User: The target is UDP-N-acetylmuramoylalanine--D-glutamate ligase from Paenibacillus, possibly just one domain: MTIYIEFCTSNSYFGTDQALQKLEGQYDCQVIEYGCLTSCGQCYLMPFAYVDGDWVEAPTAEELYDKICRRLEALAEGREPED

The starting nanobody, numbered sequentially along its chain, is: QVQLQESGGGLVAAGGSLRLSCAASGNVDSIKDMGWYRQAPGKERELVASILSSGVTRYADSVKGRFTISRDNAKNTVYLAMASLKPEDTAVYYCAASTKIILARRLSRLSAWDYWGQGTQVTVSS

Where does it sit?

Expert: Its CDR3 lies against the target's Met1 to Ile3, Glu24 to Asp28, Asp52, Leu72, Leu75 and Ala76, while CDR2 reaches Ala76 and Glu77. All structures and binding effects here are computed, and none has been tested experimentally. Each round alters the template, meaning the best design so far.

User: The first round makes two CDR3 swaps, L103F and A104W. Leu103 rests against the target's Ile3, Leu72, Leu75 and Ala76, and Ala104 forms a backbone hydrogen bond with Leu75. What happens?

Expert: The pair scores below the starting design, with no reliable placement on the target. Adjacent large rings may crowd the site, but their effects can't be separated.

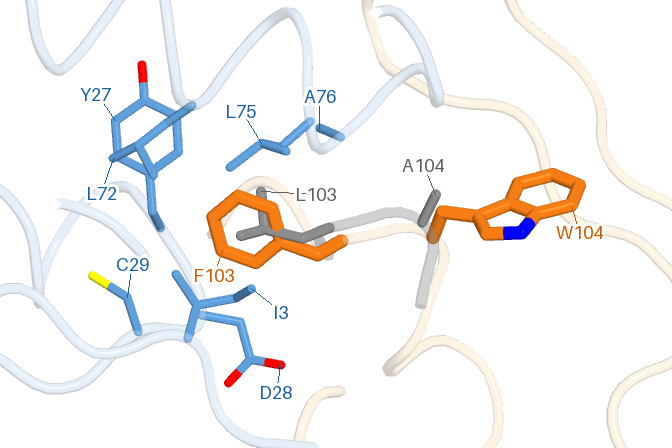
L103F and A104W near target Ile3, Leu72, Leu75 and Ala76, with old side chains gray, new ones orange and target residues blue. Here and below, any dashes link polar atoms that lie close in one sampled model; the discussion ignores those that don't recur across predictions.

User: What about L52H with I101W? Leu52, in CDR2, touches the target's Ala76 and Glu77. Ile101, in CDR3, contacts Tyr27 and pairs its backbone with Gln26 and Asp28.

Expert: This is a much poorer predicted binder, and its pose is uncertain. Tryptophan's bulk might disturb the backbone pairing, though histidine could also be responsible.

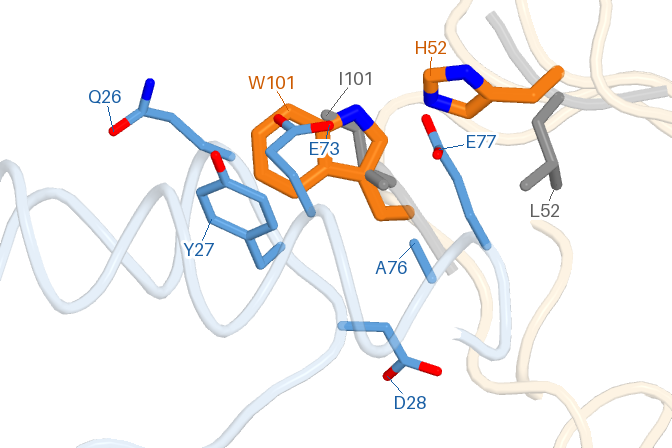
I101W and L52H overlaid on the earlier pose, near target Gln26, Tyr27, Asp28, Ala76 and Glu77.

User: And A112V with D114N, both in CDR3? Ala112 only grazes the target's Asp28, and Asp114 makes no lasting contact.

Expert: Together they are predicted to stabilize the complex, so they enter the template. Val112 settles against Asp28, while Asn114 still has no steady partner. The binder's Arg106 gains contact with Thr2, and its Ser54 loses a hydrogen bond to Glu77. Either closer packing or less negative charge near an acidic target could help.

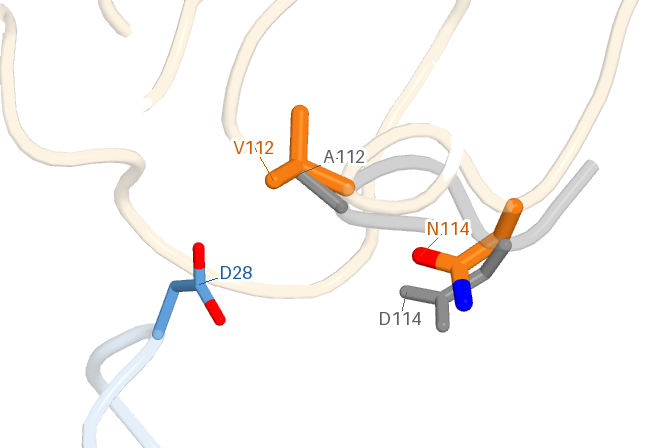
A112V and D114N with target Asp28.

User: How does L103Y fare? Leu103 now sits against the target's Ile3, Leu72 and Leu75.

Expert: It scores far below the template, and no convincing pose emerges. This greasy patch may accommodate a polar hydroxyl poorly.

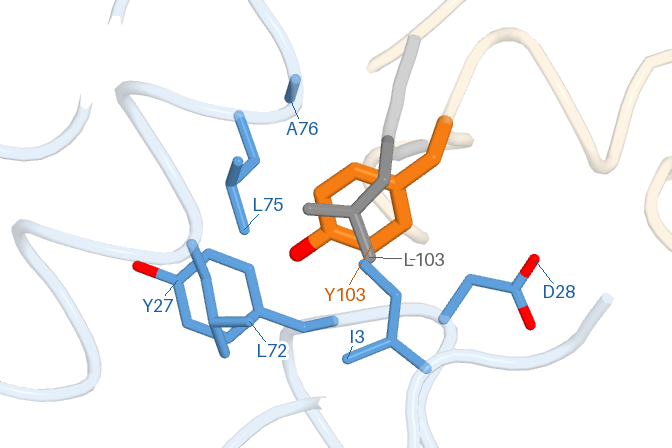
L103Y among target Ile3, Tyr27, Leu72, Leu75 and Ala76.

User: What does R106Q do? This CDR3 arginine touches the target's Met1, Thr2 and Ile3 and forms a salt bridge with Asp28.

Expert: The swap is computed to be unfavorable. Gln106 lies against Asp28 and hydrogen-bonds to the backbones of Met1 and Asp28, which apparently doesn't replace arginine's salt bridge and packing.

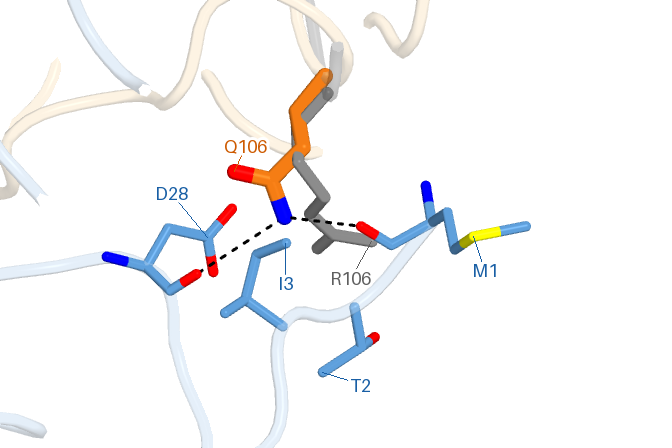
R106Q beside target Met1, Thr2, Ile3 and Asp28.

User: Next is K100R with L103F. Lys100, in CDR3, hydrogen-bonds to the target's Glu24 backbone and lies along Gln26 to Asp28. Leu103 still touches Ile3, Leu72 and Leu75.

Expert: That gives a better predicted binder, which becomes the template. Arg100 runs along Gly25 to Asp28 and forms a salt bridge with Asp28. Phe103 keeps leucine's contacts and adds Tyr27, Asp28 and Ala76. The binder's Ser54 regains its bond to Glu77, though Ala104 loses its bond to Leu75.

Charge pairing and fuller packing may both contribute. Since Phe103 is tolerated here, suspicion in the first round shifts toward Trp104, although the backgrounds differ.

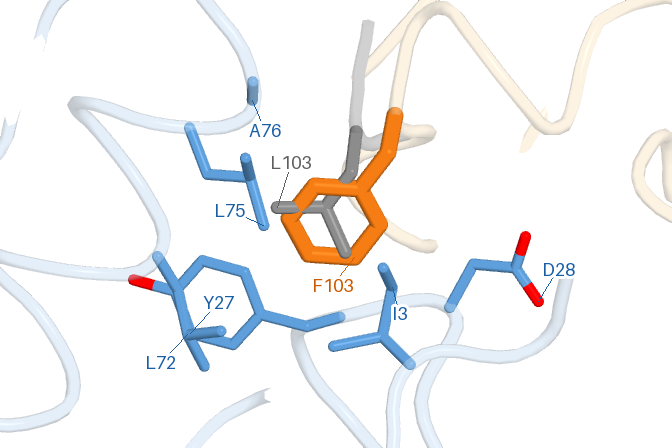
L103F among target Ile3, Tyr27, Asp28, Leu72, Leu75 and Ala76.

User: How about R58D with R106K? Arg58, in CDR2, hydrogen-bonds to the target's Ala76 backbone. Arg106 hydrogen-bonds to Thr2 and pairs with Asp28.

Expert: They are predicted to destabilize the complex greatly, leaving no dependable pose. Aspartate can't donate arginine's hydrogen bond and might be repelled by the target's Glu77, but the lysine could matter too.

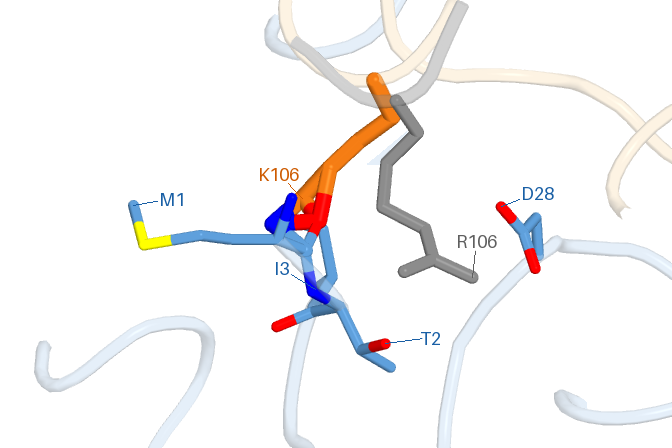
R106K near target Met1, Thr2, Ile3 and Asp28.

User: Then R106K alone, replacing the same arginine at the target's Thr2 and Asp28?

Expert: It also scores far below the template, again without a trustworthy pose, so the previous drop needn't involve Asp58. Positive charge alone seems insufficient at 106. Arginine's flat, branched tip may engage both neighbors in a way lysine can't.

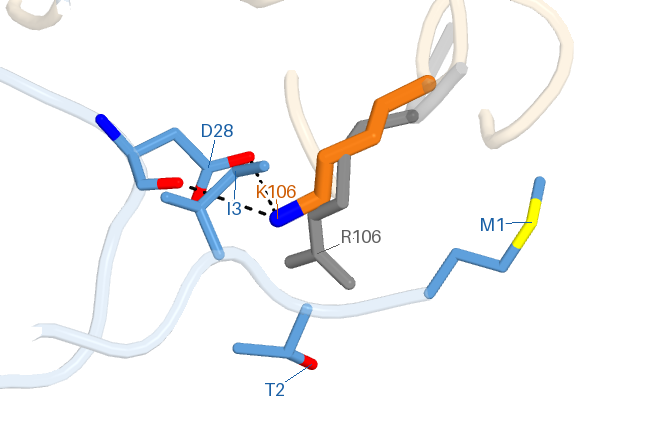
R106K alone, with target Met1, Thr2, Ile3 and Asp28.

User: What about F103V? The ring touches the target's Ile3, Tyr27, Asp28, Leu72, Leu75 and Ala76.

Expert: Valine makes a poorer predicted binder. It reaches only Ile3 and Leu75, probably underfilling the patch. The binder's Ala104 recovers its bond to Leu75, but Arg100 loses its salt bridge and Ser54 its hydrogen bond.

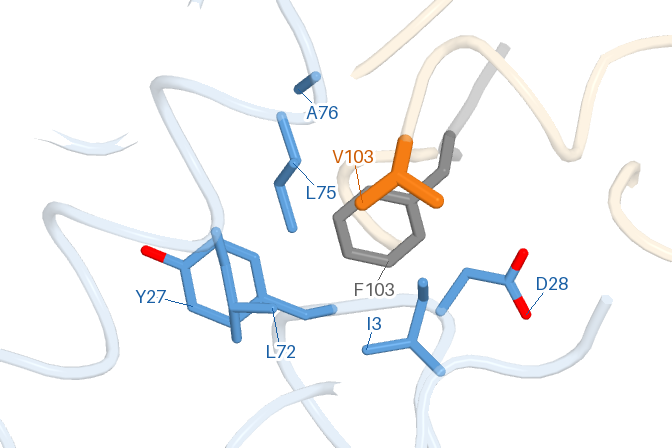
F103V among target Ile3, Tyr27, Leu72, Leu75 and Ala76.

User: And R58M with R105I? Arg58 bonds to the target's Ala76 backbone. Arg105, in CDR3, hydrogen-bonds to the Met1 and Thr2 backbones, touches Met1 and Ile3, and forms a salt bridge with Asp52.

Expert: The combination is computed to be strongly unfavorable. Met58 leans on Glu77, and Ile105 merely brushes Met1 and Ile3. Losing Arg105's polar network is a plausible cause, though Arg58's bond goes too.

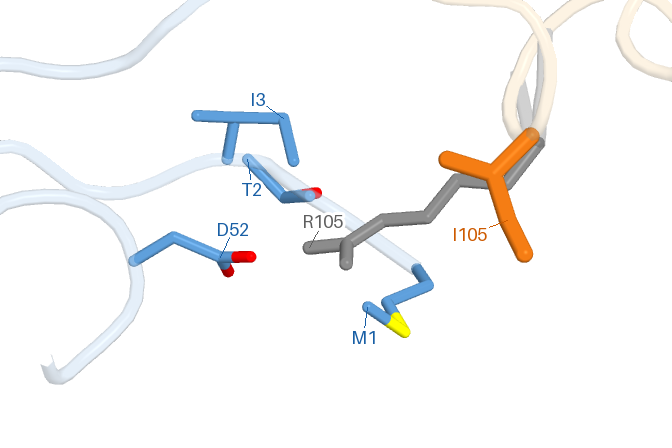
R105I near target Met1, Thr2, Ile3 and Asp52.

User: What happens with R100F? Arg100 follows the target's Gly25 to Asp28 and pairs with that aspartate.

Expert: It scores far below the template, and the placement becomes unclear. A rigid, neutral ring can't form the salt bridge, and likely suits this polar stretch less than flexible arginine or lysine.

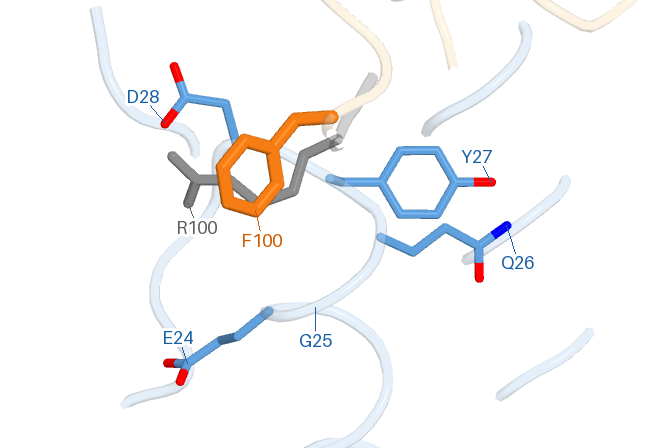
R100F beside target Glu24 to Asp28.

User: And L52I? The binder's Leu52 now rests on the target's Ala76.

Expert: This one scores above the template and replaces it. Ile52 itself hardly reaches Ala76, and Ser54 loses its bond to Glu77. However, the binder's Phe103 gains the target's Cys29, and Ala104 forms backbone bonds with Leu75 and Ala76. The benefit looks indirect, perhaps from letting CDR3 seat better.

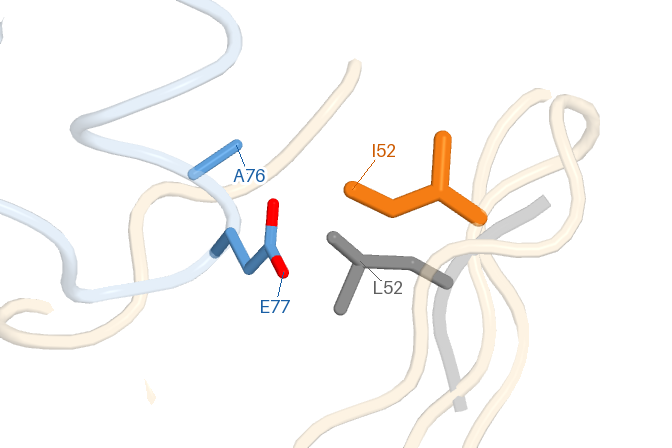
L52I beside target Ala76 and Glu77.

User: How do I101F and R106H fare together? Ile101 touches the target's Tyr27 and pairs backbones with Gln26 and Asp28. Arg106 contacts Met1 and Thr2 and bridges to Asp28.

Expert: The result is a far poorer predicted binder with no settled pose. Shorter, mostly neutral histidine probably can't keep the salt bridge, and a ring at 101 may add strain.

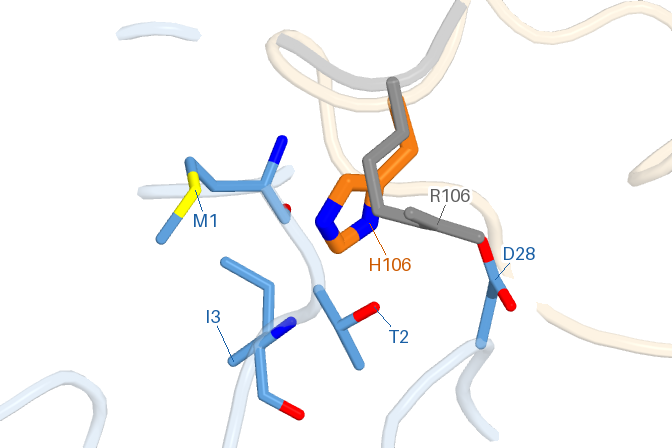
R106H overlaid on the earlier pose, near target Met1, Thr2, Ile3 and Asp28.

User: What about A104P with R105G? Ala104 has backbone bonds to the target's Leu75 and Ala76, and Arg105 engages Met1 to Ile3 and Asp52.

Expert: A large destabilization of the complex is predicted. Pro104 touches Ala76 without those bonds, and Gly105 just skims Met1. Proline lacks a backbone NH and glycine a side chain, so either could loosen the loop. The binder's Arg100, Phe103 and Arg106 also shed contacts.

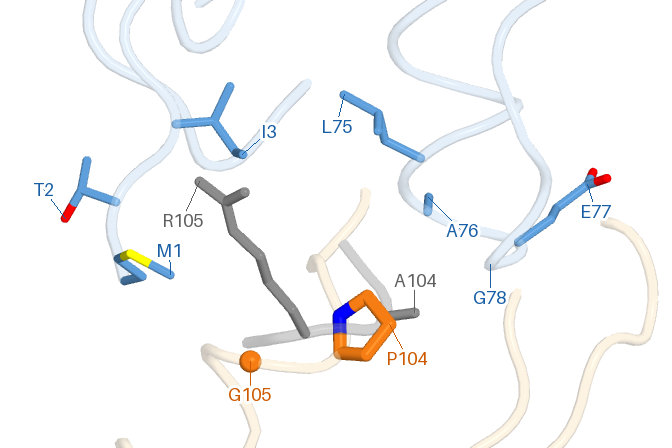
R105G and A104P near target Met1 to Ile3 and Leu75 to Gly78.

User: And R100Y with F103V? Arg100 pairs with the target's Asp28, while Phe103 spans Ile3, Tyr27 to Cys29, Leu72, Leu75 and Ala76.

Expert: These swaps are computed to be highly unfavorable, and the pose is unresolved. That fits the earlier losses from a ring at 100 and valine at 103.

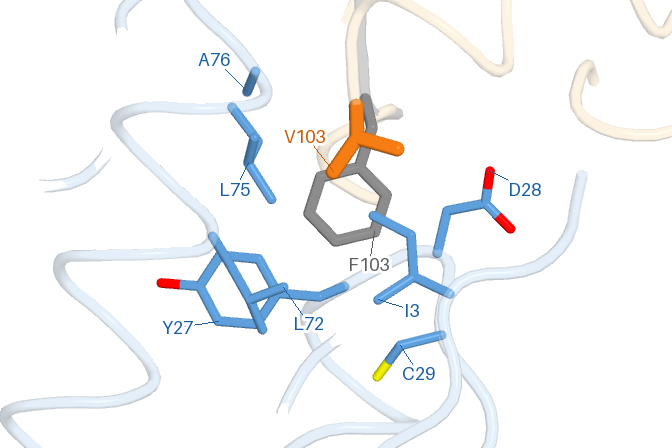
F103V among target Ile3, Tyr27, Cys29, Leu72, Leu75 and Ala76.

User: What do I101D and R106Y do? Ile101 lies on the target's Tyr27 with its backbone paired to Gln26 and Asp28, and Arg106 meets Met1, Thr2 and Asp28.

Expert: They score far below the template, with no credible pose. Together they add an acid and remove a positive charge near Asp28, so repulsion is plausible, but neither swap is isolated.

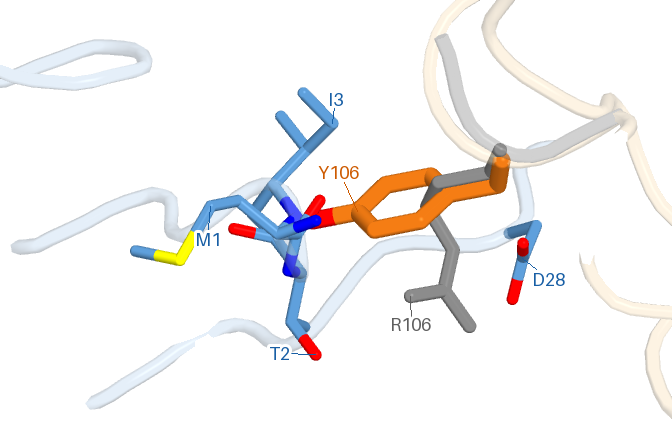
R106Y overlaid on the earlier pose, near target Met1, Thr2, Ile3 and Asp28.

User: Which design is best overall?

Expert: The template carrying L52I, K100R, L103F, A112V and D114N is a far better predicted binder than the start, with a confidently modeled interface: QVQLQESGGGLVAAGGSLRLSCAASGNVDSIKDMGWYRQAPGKERELVASIISSGVTRYADSVKGRFTISRDNAKNTVYLAMASLKPEDTAVYYCAASTRIIFARRLSRLSVWNYWGQGTQVTVSS

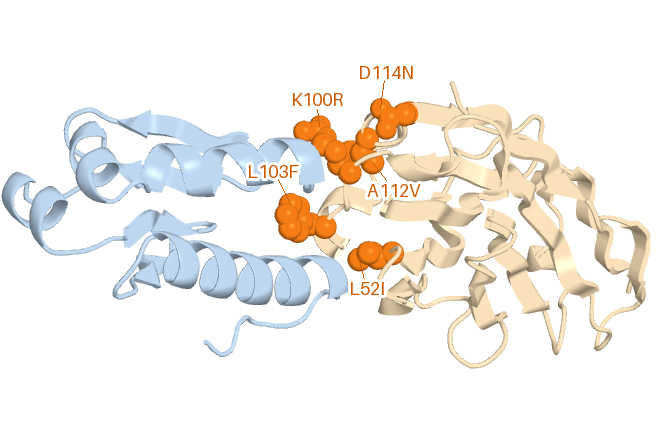
The final complex, with the target pale blue, the binder pale orange and changed side chains as orange spheres.

User: So what does this target want from a binder?

Expert: The predictions favor a CDR3 with a large, nonpolar side chain at 103, where phenylalanine covers the target's Ile3, Tyr27, Leu72 and Leu75. Around it they favor arginines at 100 and 106 for the target's Asp28, and at 105 for its Asp52 and N-terminal backbone. Ile101 and Ala104 supply backbone hydrogen bonds and seem worth keeping, though they and Arg105 are only changed in pairs. In CDR2, isoleucine is preferred to leucine at 52, with Val56 and Arg58 meeting the target's Glu77 and Ala76.

The predictions argue against tyrosine or valine at 103, aromatic rings at 100, and replacing Arg106, even with lysine.